# Side-chain edits in a minibinder against methylated-DNA--protein-cysteine methyltransferase

The target is a bacterial methylated-DNA--protein-cysteine methyltransferase.

Target sequence: MTTHSTHFDSPVGRLLALAANDAIIALHILGGKHPPVPAEPWLDSPRLPVFLQLRQELSEYFAGQRRRFELRLAPAGSDFQQAAWLALTRIPYGQTRSYGQQAAAIGRPAAVRAVAAANGRNPIAIVVPCHRVIAANGALTGYAGGLHNKAWLLRLEEGAA

Starting binder sequence: RPLTFEEKLRAQRSAVYSGDIRGIGRLARDMTVDQMEIFFRKVQESMREAIRDAENGGSPANQ

Computed backbone of the complex, before any changes:
């Protein structure tokens, strides 16, 4: 199985995207926590169709014209991580949830710290919207891509409703 | 009349300094993907300058 890669610029920094089997498996803000680590060399493939779609949809999102992504995603993770990330995808554009609300949504209301850890390990930034989860008191407590980027993404989405 | 790409490159700085995130998004409309990459590189440069200016005591409260 070949892992394809590309890089491109965004308002939140330079992005690394990875894909396999026509699905996005990673979108990483360079300089952020938990960068993907290659088990084998990645093939630089900037014109791969899924990357062209990713660039187009992110461009529309950053222009304020797209609220939902139509990308094929295949993030790797434990069953718990997959549940946490799926719950993220159900948070609408322009809305936020608390970590407790996310934990309750996956049927694990006591697992608030585990949900926060899973969010920090989200392999597909922006498209899997972990930036939409904040503390119950409204504080931006963490983001793998940096708190100023989290604030930027939330402000972008804020007047959409 | 609509702004040219060069005019948009200049206009983003004012939007960054005023915190007009939606305005940055509006400026980015009707660009090719390649233009968008150039534009957002300039936005990132402006954001780093604005953060440095805020740290030097010229701006409102921290994030």
């Amino acid at each position: 199985m070949t892992t394809h890669s590309t890089h491109f610029d965004s308002p939140v920094g330079r992005l690394l995207a990875l894909a396999a089997n026509d699905a996005i498996i990673a979108l990483h803000i360079l300089g952020g926590k938990h960068p993907p680590v290659p088990a084998e060399p990645w093939l630089d493939s900037p014109r791969l169709p899924v990357f062209l779609q990713l660039r187009q949809e992110l461009s529309e999102y950053f222009a304020g014209q797209r609220r939902r992504f139509e990308l094929r995603l295949a993030p790797a993770g434990s069953d718990f991580q997959q549940a946490a990330w799926l719950a993220l995808t159900r948070i609408p554009y322009g809305q936020t949830r608390s970590y407790g609300q996310q934990a309750a949504a996956i049927g694990r209301p006591a697992a608030v710290r585990a949900v926060a850890a899973a969010n920090g390990r989200n392999p597909i930034a922006i498209v899997v919207p972990c930036h939409r989860v904040i503390a119950a008191n409204g504080a931006l407590t963490g983001y793998a891509g940096g708190l100023h980027n989290k604030a930027w993404l939330l402000r972008l989405e804020e007047g959409a409703a | 009349r609509p702004l040219t790409f060069e005019e948009k490159l200049r206009a983003q700085r004012s939007a960054v300094y005023s915190g007009d995130i939606r305005g940055i998004g509006r400026l980015a409309r009707d660009m090719t993907v390649d233009q968008m990459e150039i534009f957002f590189r300039k936005v990132q440069e402006s954001m780093r300058e604005a953060i440095r200016d805020a740290e030097n005591g010229g701006s409102p409260a921290n994030q």

All structures and binding changes are a model's predictions for each variant, not measurements.

## 1. I21W

I21W counts as a loss for predicted binding relative to the starting design. In the binder's second helix, I21 rests against target W152, R155 and L156, whereas the tryptophan variant cannot be placed reliably on the target. This helical patch probably suits a compact aliphatic side chain and lacks room for an indole ring. I21 stays.

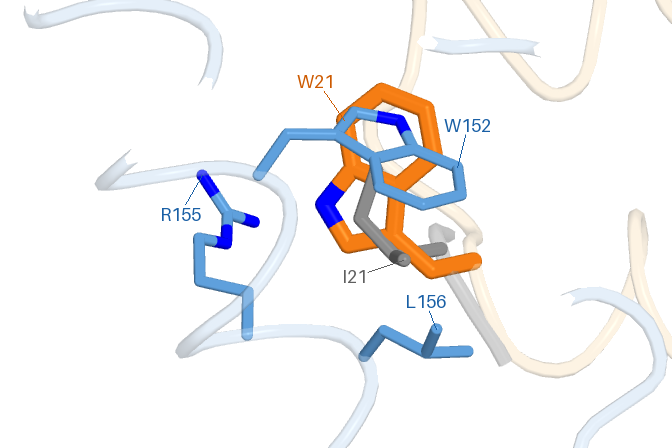
I21W beside target W152, R155 and L156, with the old side chain in gray, the new one in orange and target residues in blue. In every panel, a dashed line is a polar contact in that particular model; the discussion ignores those that don't recur across predictions.

## 2. Q63F

Given Q63F, the model expects essentially unaltered binding. Binder Q63, in the loop that ends the chain, has no lasting contact with the target, and phenylalanine only grazes target R155. So slight a contact presumably buries too little surface to matter. The edit is not kept.

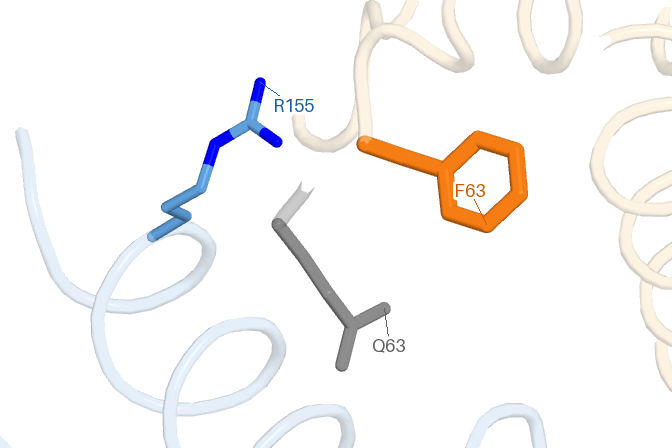
Q63F near target R155, with the old binder laid onto the new pose.

## 3. V33Q

The V33Q variant is predicted to bind less tightly than the best design so far. V33, in the binder's third helix, lies against target R55; with glutamine, the binding arrangement becomes uncertain. A small hydrophobic group may fit the aliphatic part of that arginine better than a longer, polar amide does. V33 is retained.

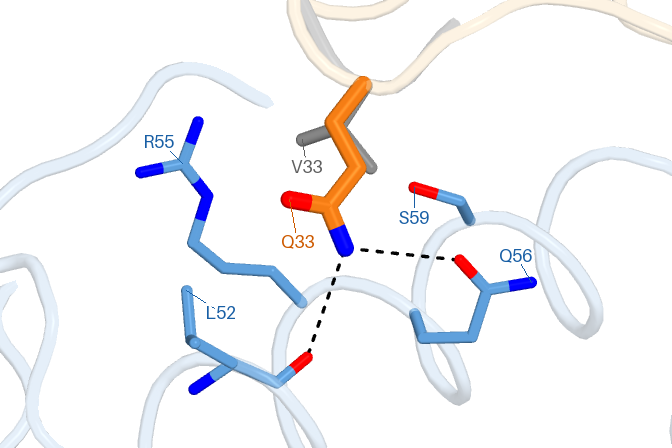
V33Q with target L52, R55, Q56 and S59.

## 4. A28H

In the modelled complex, A28H is an affinity-reducing change. A28, in the binder's second helix, sits against target A63, and the histidine variant yields no dependable placement. Two alanines can approach closely, which suggests that a ring is hard to accommodate here. The edit is dropped.

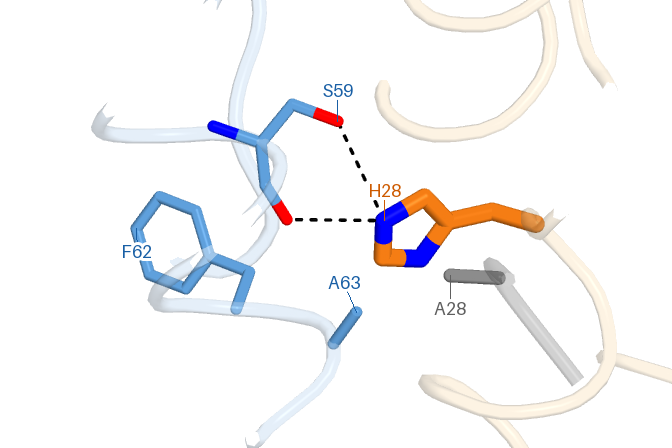
A28H with target S59, F62 and A63.

## 5. Q63N

Swapping in Q63N is expected to leave an about equally good binder. Neither amide holds a stable contact from the binder's terminal loop, consistent with this position lying outside the working interface. Elsewhere, binder Q44 stops resting on target P11, at no evident cost. The starting design remains the best design so far.

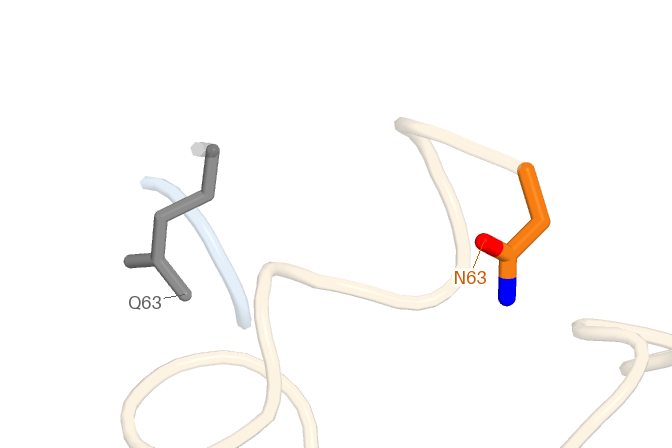
Q63N, with the old binder laid onto the new pose and no target residue close enough to draw.

## 6. F40T

According to the prediction, F40T makes the binder worse at holding the target. From the binder's third helix, F40 bridges target loop residues S10 and P11 and target helix residue F62. The threonine variant has no well-defined bound position. Its short, polar side chain probably cannot replace an aromatic ring against proline and phenylalanine. F40 stays.

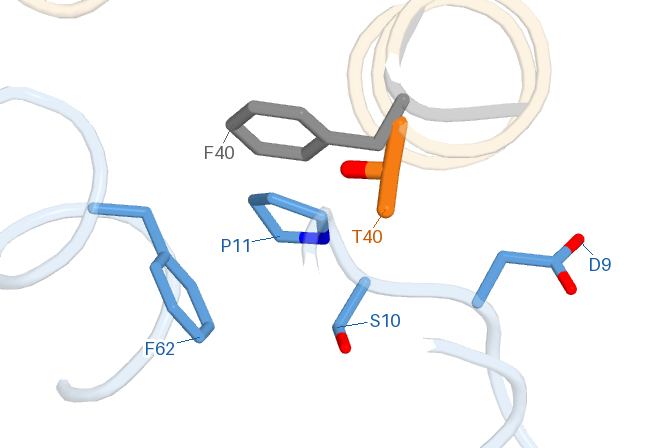
F40T with target D9, S10, P11 and F62, the variant laid onto the earlier design's pose.

## 7. R29L

R29L is a setback for predicted binding. R29, in the binder's second helix, hydrogen-bonds to the backbone of target A63 and leans on target Q65. With leucine, the model cannot settle on a bound arrangement. Leucine's side chain cannot donate a hydrogen bond, so the edit may remove a polar anchor that the starting design needs. It is not kept.

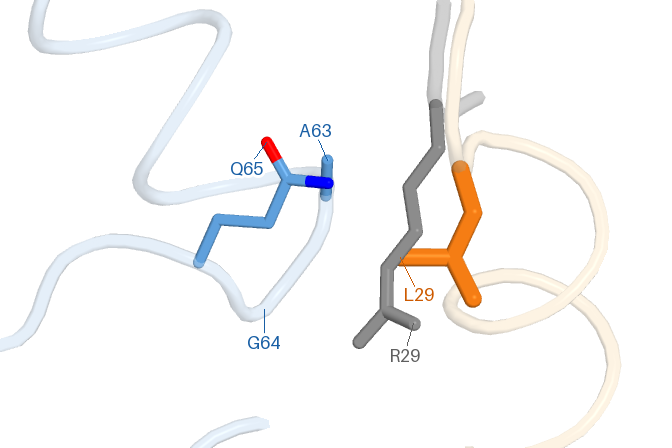
R29L with target A63, G64 and Q65.

## 8. M36R

Given M36R, the model expects greatly improved binding. M36, in the binder's third helix, simply rests against target S59. Arginine preserves that contact and adds hydrogen bonds to target S59 and Q65, so its long stem and polar tip appear to match this surface better than methionine does.

The wider interface also shifts. Binder V43 meets target P11, and binder I51 meets target H148. Binder R22 loses its hydrogen bond to the backbone of target L156, while binder R29 gives up its contacts with target A63 and Q65. The gain may therefore partly reflect a reseating of the binder. M36R is carried forward.

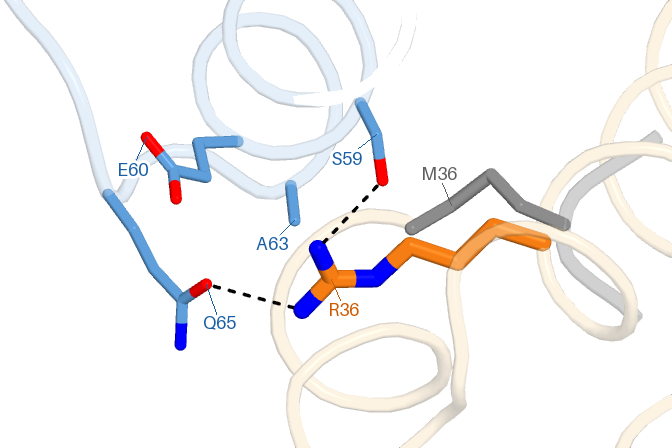
M36R with target S59, E60, A63 and Q65.

## 9. Q44H

The Q44H variant is predicted to bind far more tightly than the best design so far. In that design, Q44 of the binder's third helix hydrogen-bonds to the backbone of target S10 and touches target G13. Histidine instead bonds to the backbone of target P11 and G13 and lies along P11, V12 and G13. A flat ring with polar nitrogens plausibly suits this loop because it can both cover the surface and pair with exposed backbone. Q44H is kept alongside M36R.

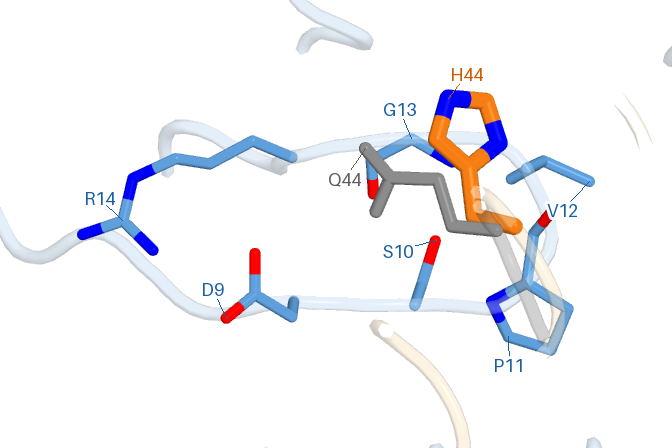
Q44H with target residues D9 through R14.

## 10. F40Y

For the binder in complex with the target, F40Y lowers the predicted affinity. Tyrosine keeps the contacts of binder F40 with target S10, P11 and F62, and adds hydrogen bonds to the backbone of target S59 and A63. These contacts do not explain the decline. One possibility is that burying the hydroxyl costs more than its bonds return. The edit is dropped.

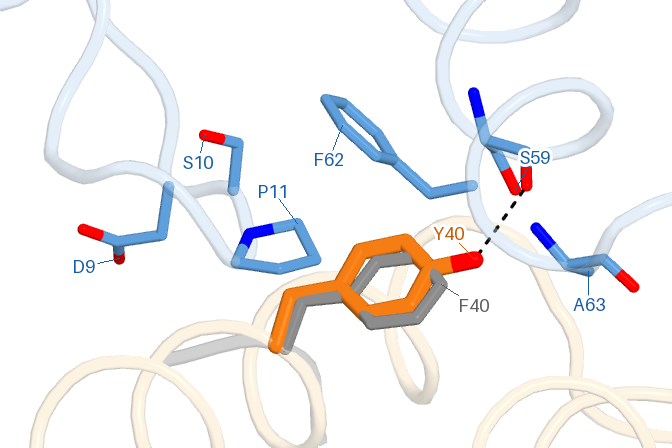
F40Y with target S10, P11, S59, F62 and A63.

## 11. R41K

Swapping in R41K leaves predicted binding about where it was. R41, in the binder's third helix, touches target D9 and forms a salt bridge with it. Lysine stays in contact but loses the bridge, which suggests that this ion pair contributes little. The design keeps R41.

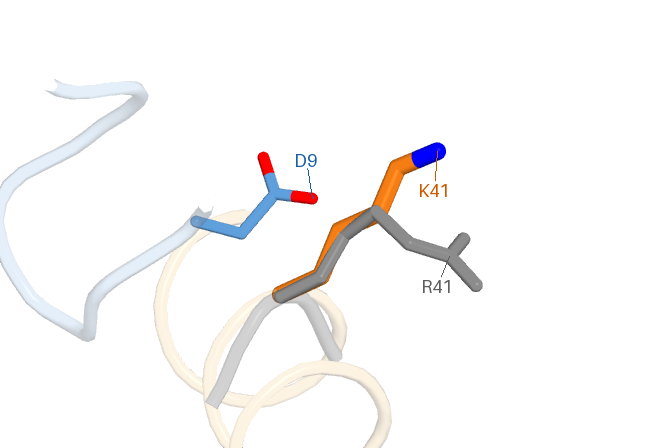
R41K beside target D9.

## 12. R36K

According to the prediction, R36K makes the binder no better or worse at holding the target. Lysine keeps arginine's contact with target S59 and its hydrogen bond to target Q65, but not the bond to S59. Binder R29 gains a backbone hydrogen bond with target Q65 and binder F40 reaches target A63, while binder V33 parts from target S59. Either long, positively charged donor seems adequate here. R36 stays.

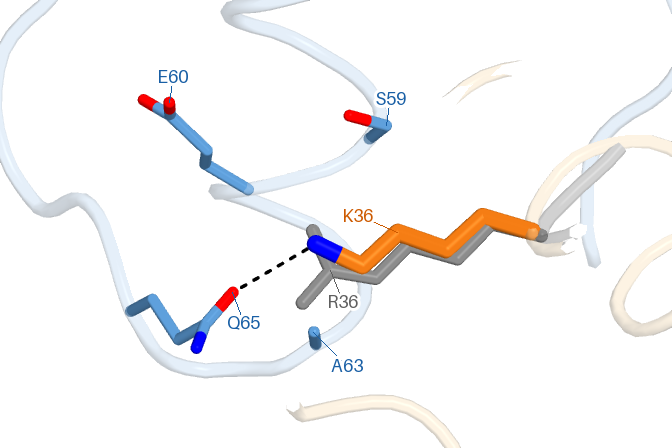
R36K with target S59, E60, A63 and Q65.

## 13. F40L

F40L counts as a large loss for predicted binding. Where binder F40 nestles against target S10, P11 and F62, leucine gives no trustworthy complex. Taken with the threonine and tyrosine variants, this suggests that neither hydrophobicity nor aromaticity alone is enough, and that the site prefers an unsubstituted phenyl ring. F40 is retained.

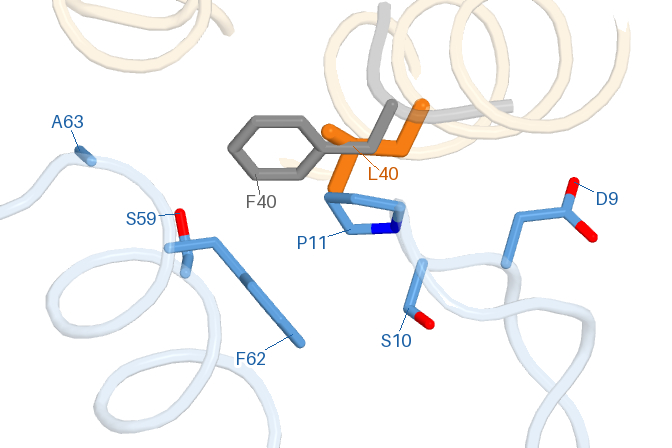
F40L with target S10, P11, S59, F62 and A63.

## 14. G25Q

With G25Q, the model expects improved binding. G25, in the binder's second helix, only brushes target A63, whereas glutamine settles against both A63 and the neighboring target loop residue G64. Binder R29 also gains a backbone hydrogen bond with target Q65, and binder R36 now touches target A63. Glutamine probably fills a gap, and it may also steady the helix, which glycine tends to destabilize. G25Q joins M36R+Q44H.

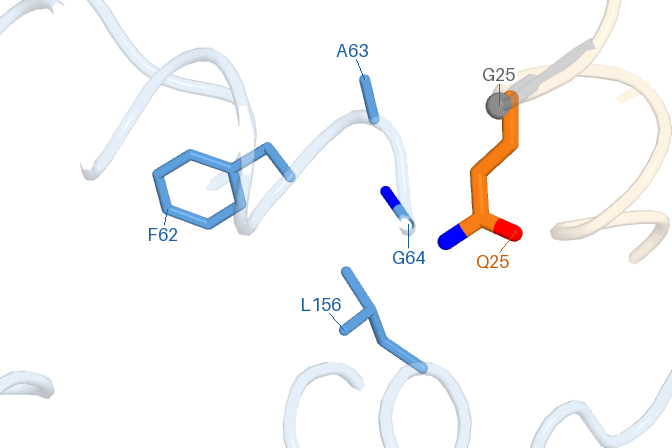
G25Q with target F62, A63, G64 and L156.

## 15. M47V

The M47V variant is predicted to bind about as tightly as the best design so far. M47, in the binder's third helix, spans target P11 and W152, while the shorter valine reaches only W152. The proline contact appears dispensable, perhaps because binder F40 and H44 already cover that residue. The edit is not kept.

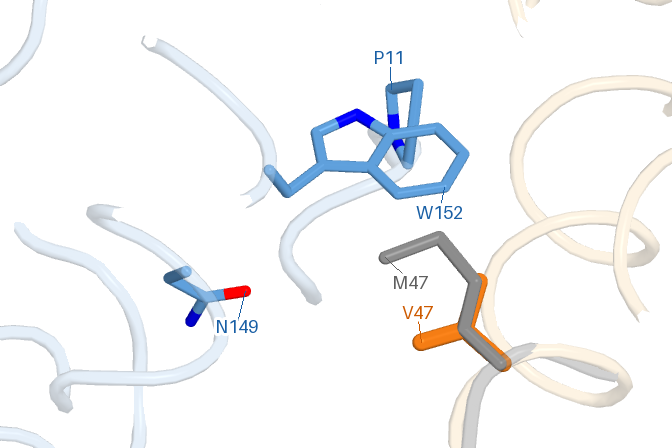
M47V with target P11, N149 and W152.

## 16. R41Q

In the modelled complex, R41Q is a roughly affinity-neutral change. Glutamine still lies against target D9 but, being uncharged, cannot form the salt bridge made by binder R41. Together with the lysine variant, this implies that neither the bridge nor the positive charge is essential. R41 stays.

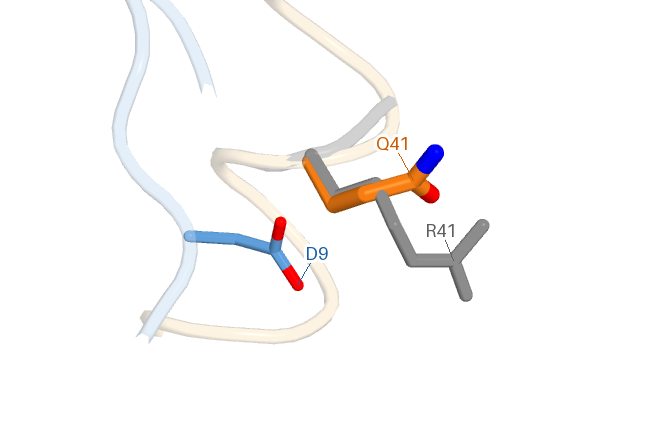
R41Q beside target D9.

## 17. A28W

Swapping in A28W is expected to give a weaker binder. In the best design so far, binder A28 only skims target A63, while tryptophan presses on both F62 and A63. Binder Q25 gains a hydrogen bond to the backbone of target F62, and binder F40 gains contacts with target D9 and S59.

However, binder Q25 leaves target G64, binder R36 leaves target A63, and binder H44 loses its bond to the backbone of target P11. The bulky ring may displace more useful interactions, in keeping with the histidine result at this position. The edit is dropped.

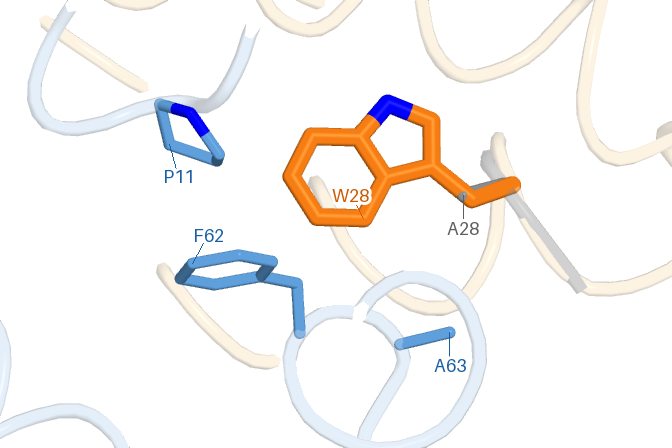
A28W with target P11, F62 and A63.

## Overall best design and target preferences

The overall best design is G25Q+M36R+Q44H. It is predicted to bind far better than the starting design, and its interface is modelled with confidence.

Final binder sequence: RPLTFEEKLRAQRSAVYSGDIRGIQRLARDMTVDQREIFFRKVHESMREAIRDAENGGSPANQ

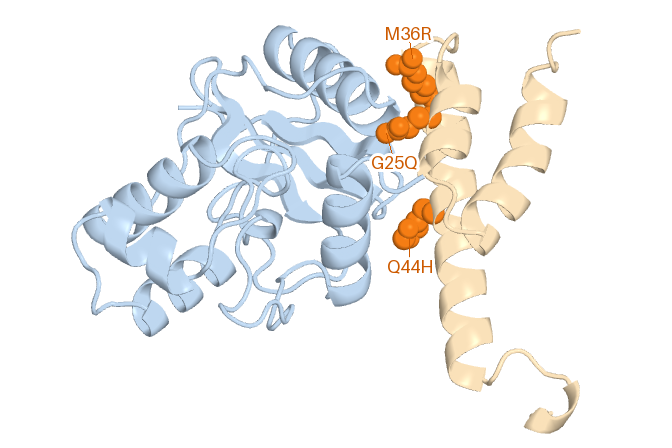
The whole final complex, with the target in pale blue, the binder in pale orange and the side chains of G25Q+M36R+Q44H as orange spheres.

The predictions favor an interface carried mainly by the binder's third helix. Binder position 40 calls for phenylalanine against target S10, P11 and F62. Position 36 suits a long, positively charged hydrogen-bond donor, arginine or lysine, facing target S59 and Q65. Position 44 benefits from histidine, which covers the target's P11 to G13 loop and bonds to its backbone.

Around this core, the predictions favor binder isoleucine at 21 against target W152, R155 and L156, valine at 33 against target R55, glutamine at 25 over target A63 and G64, and arginine at 29 near target Q65. Binder positions 41, 47 and 63 tolerate the replacements tried. Binder D34 and E37 form salt bridges with target R55, but no variant tests their importance.

The predictions disfavor bulky rings at binder positions 21 and 28, leucine at 29, glutamine at 33, and smaller or hydroxyl-bearing side chains at 40. Added contacts alone do not ensure better predicted binding, as F40Y and A28W both show.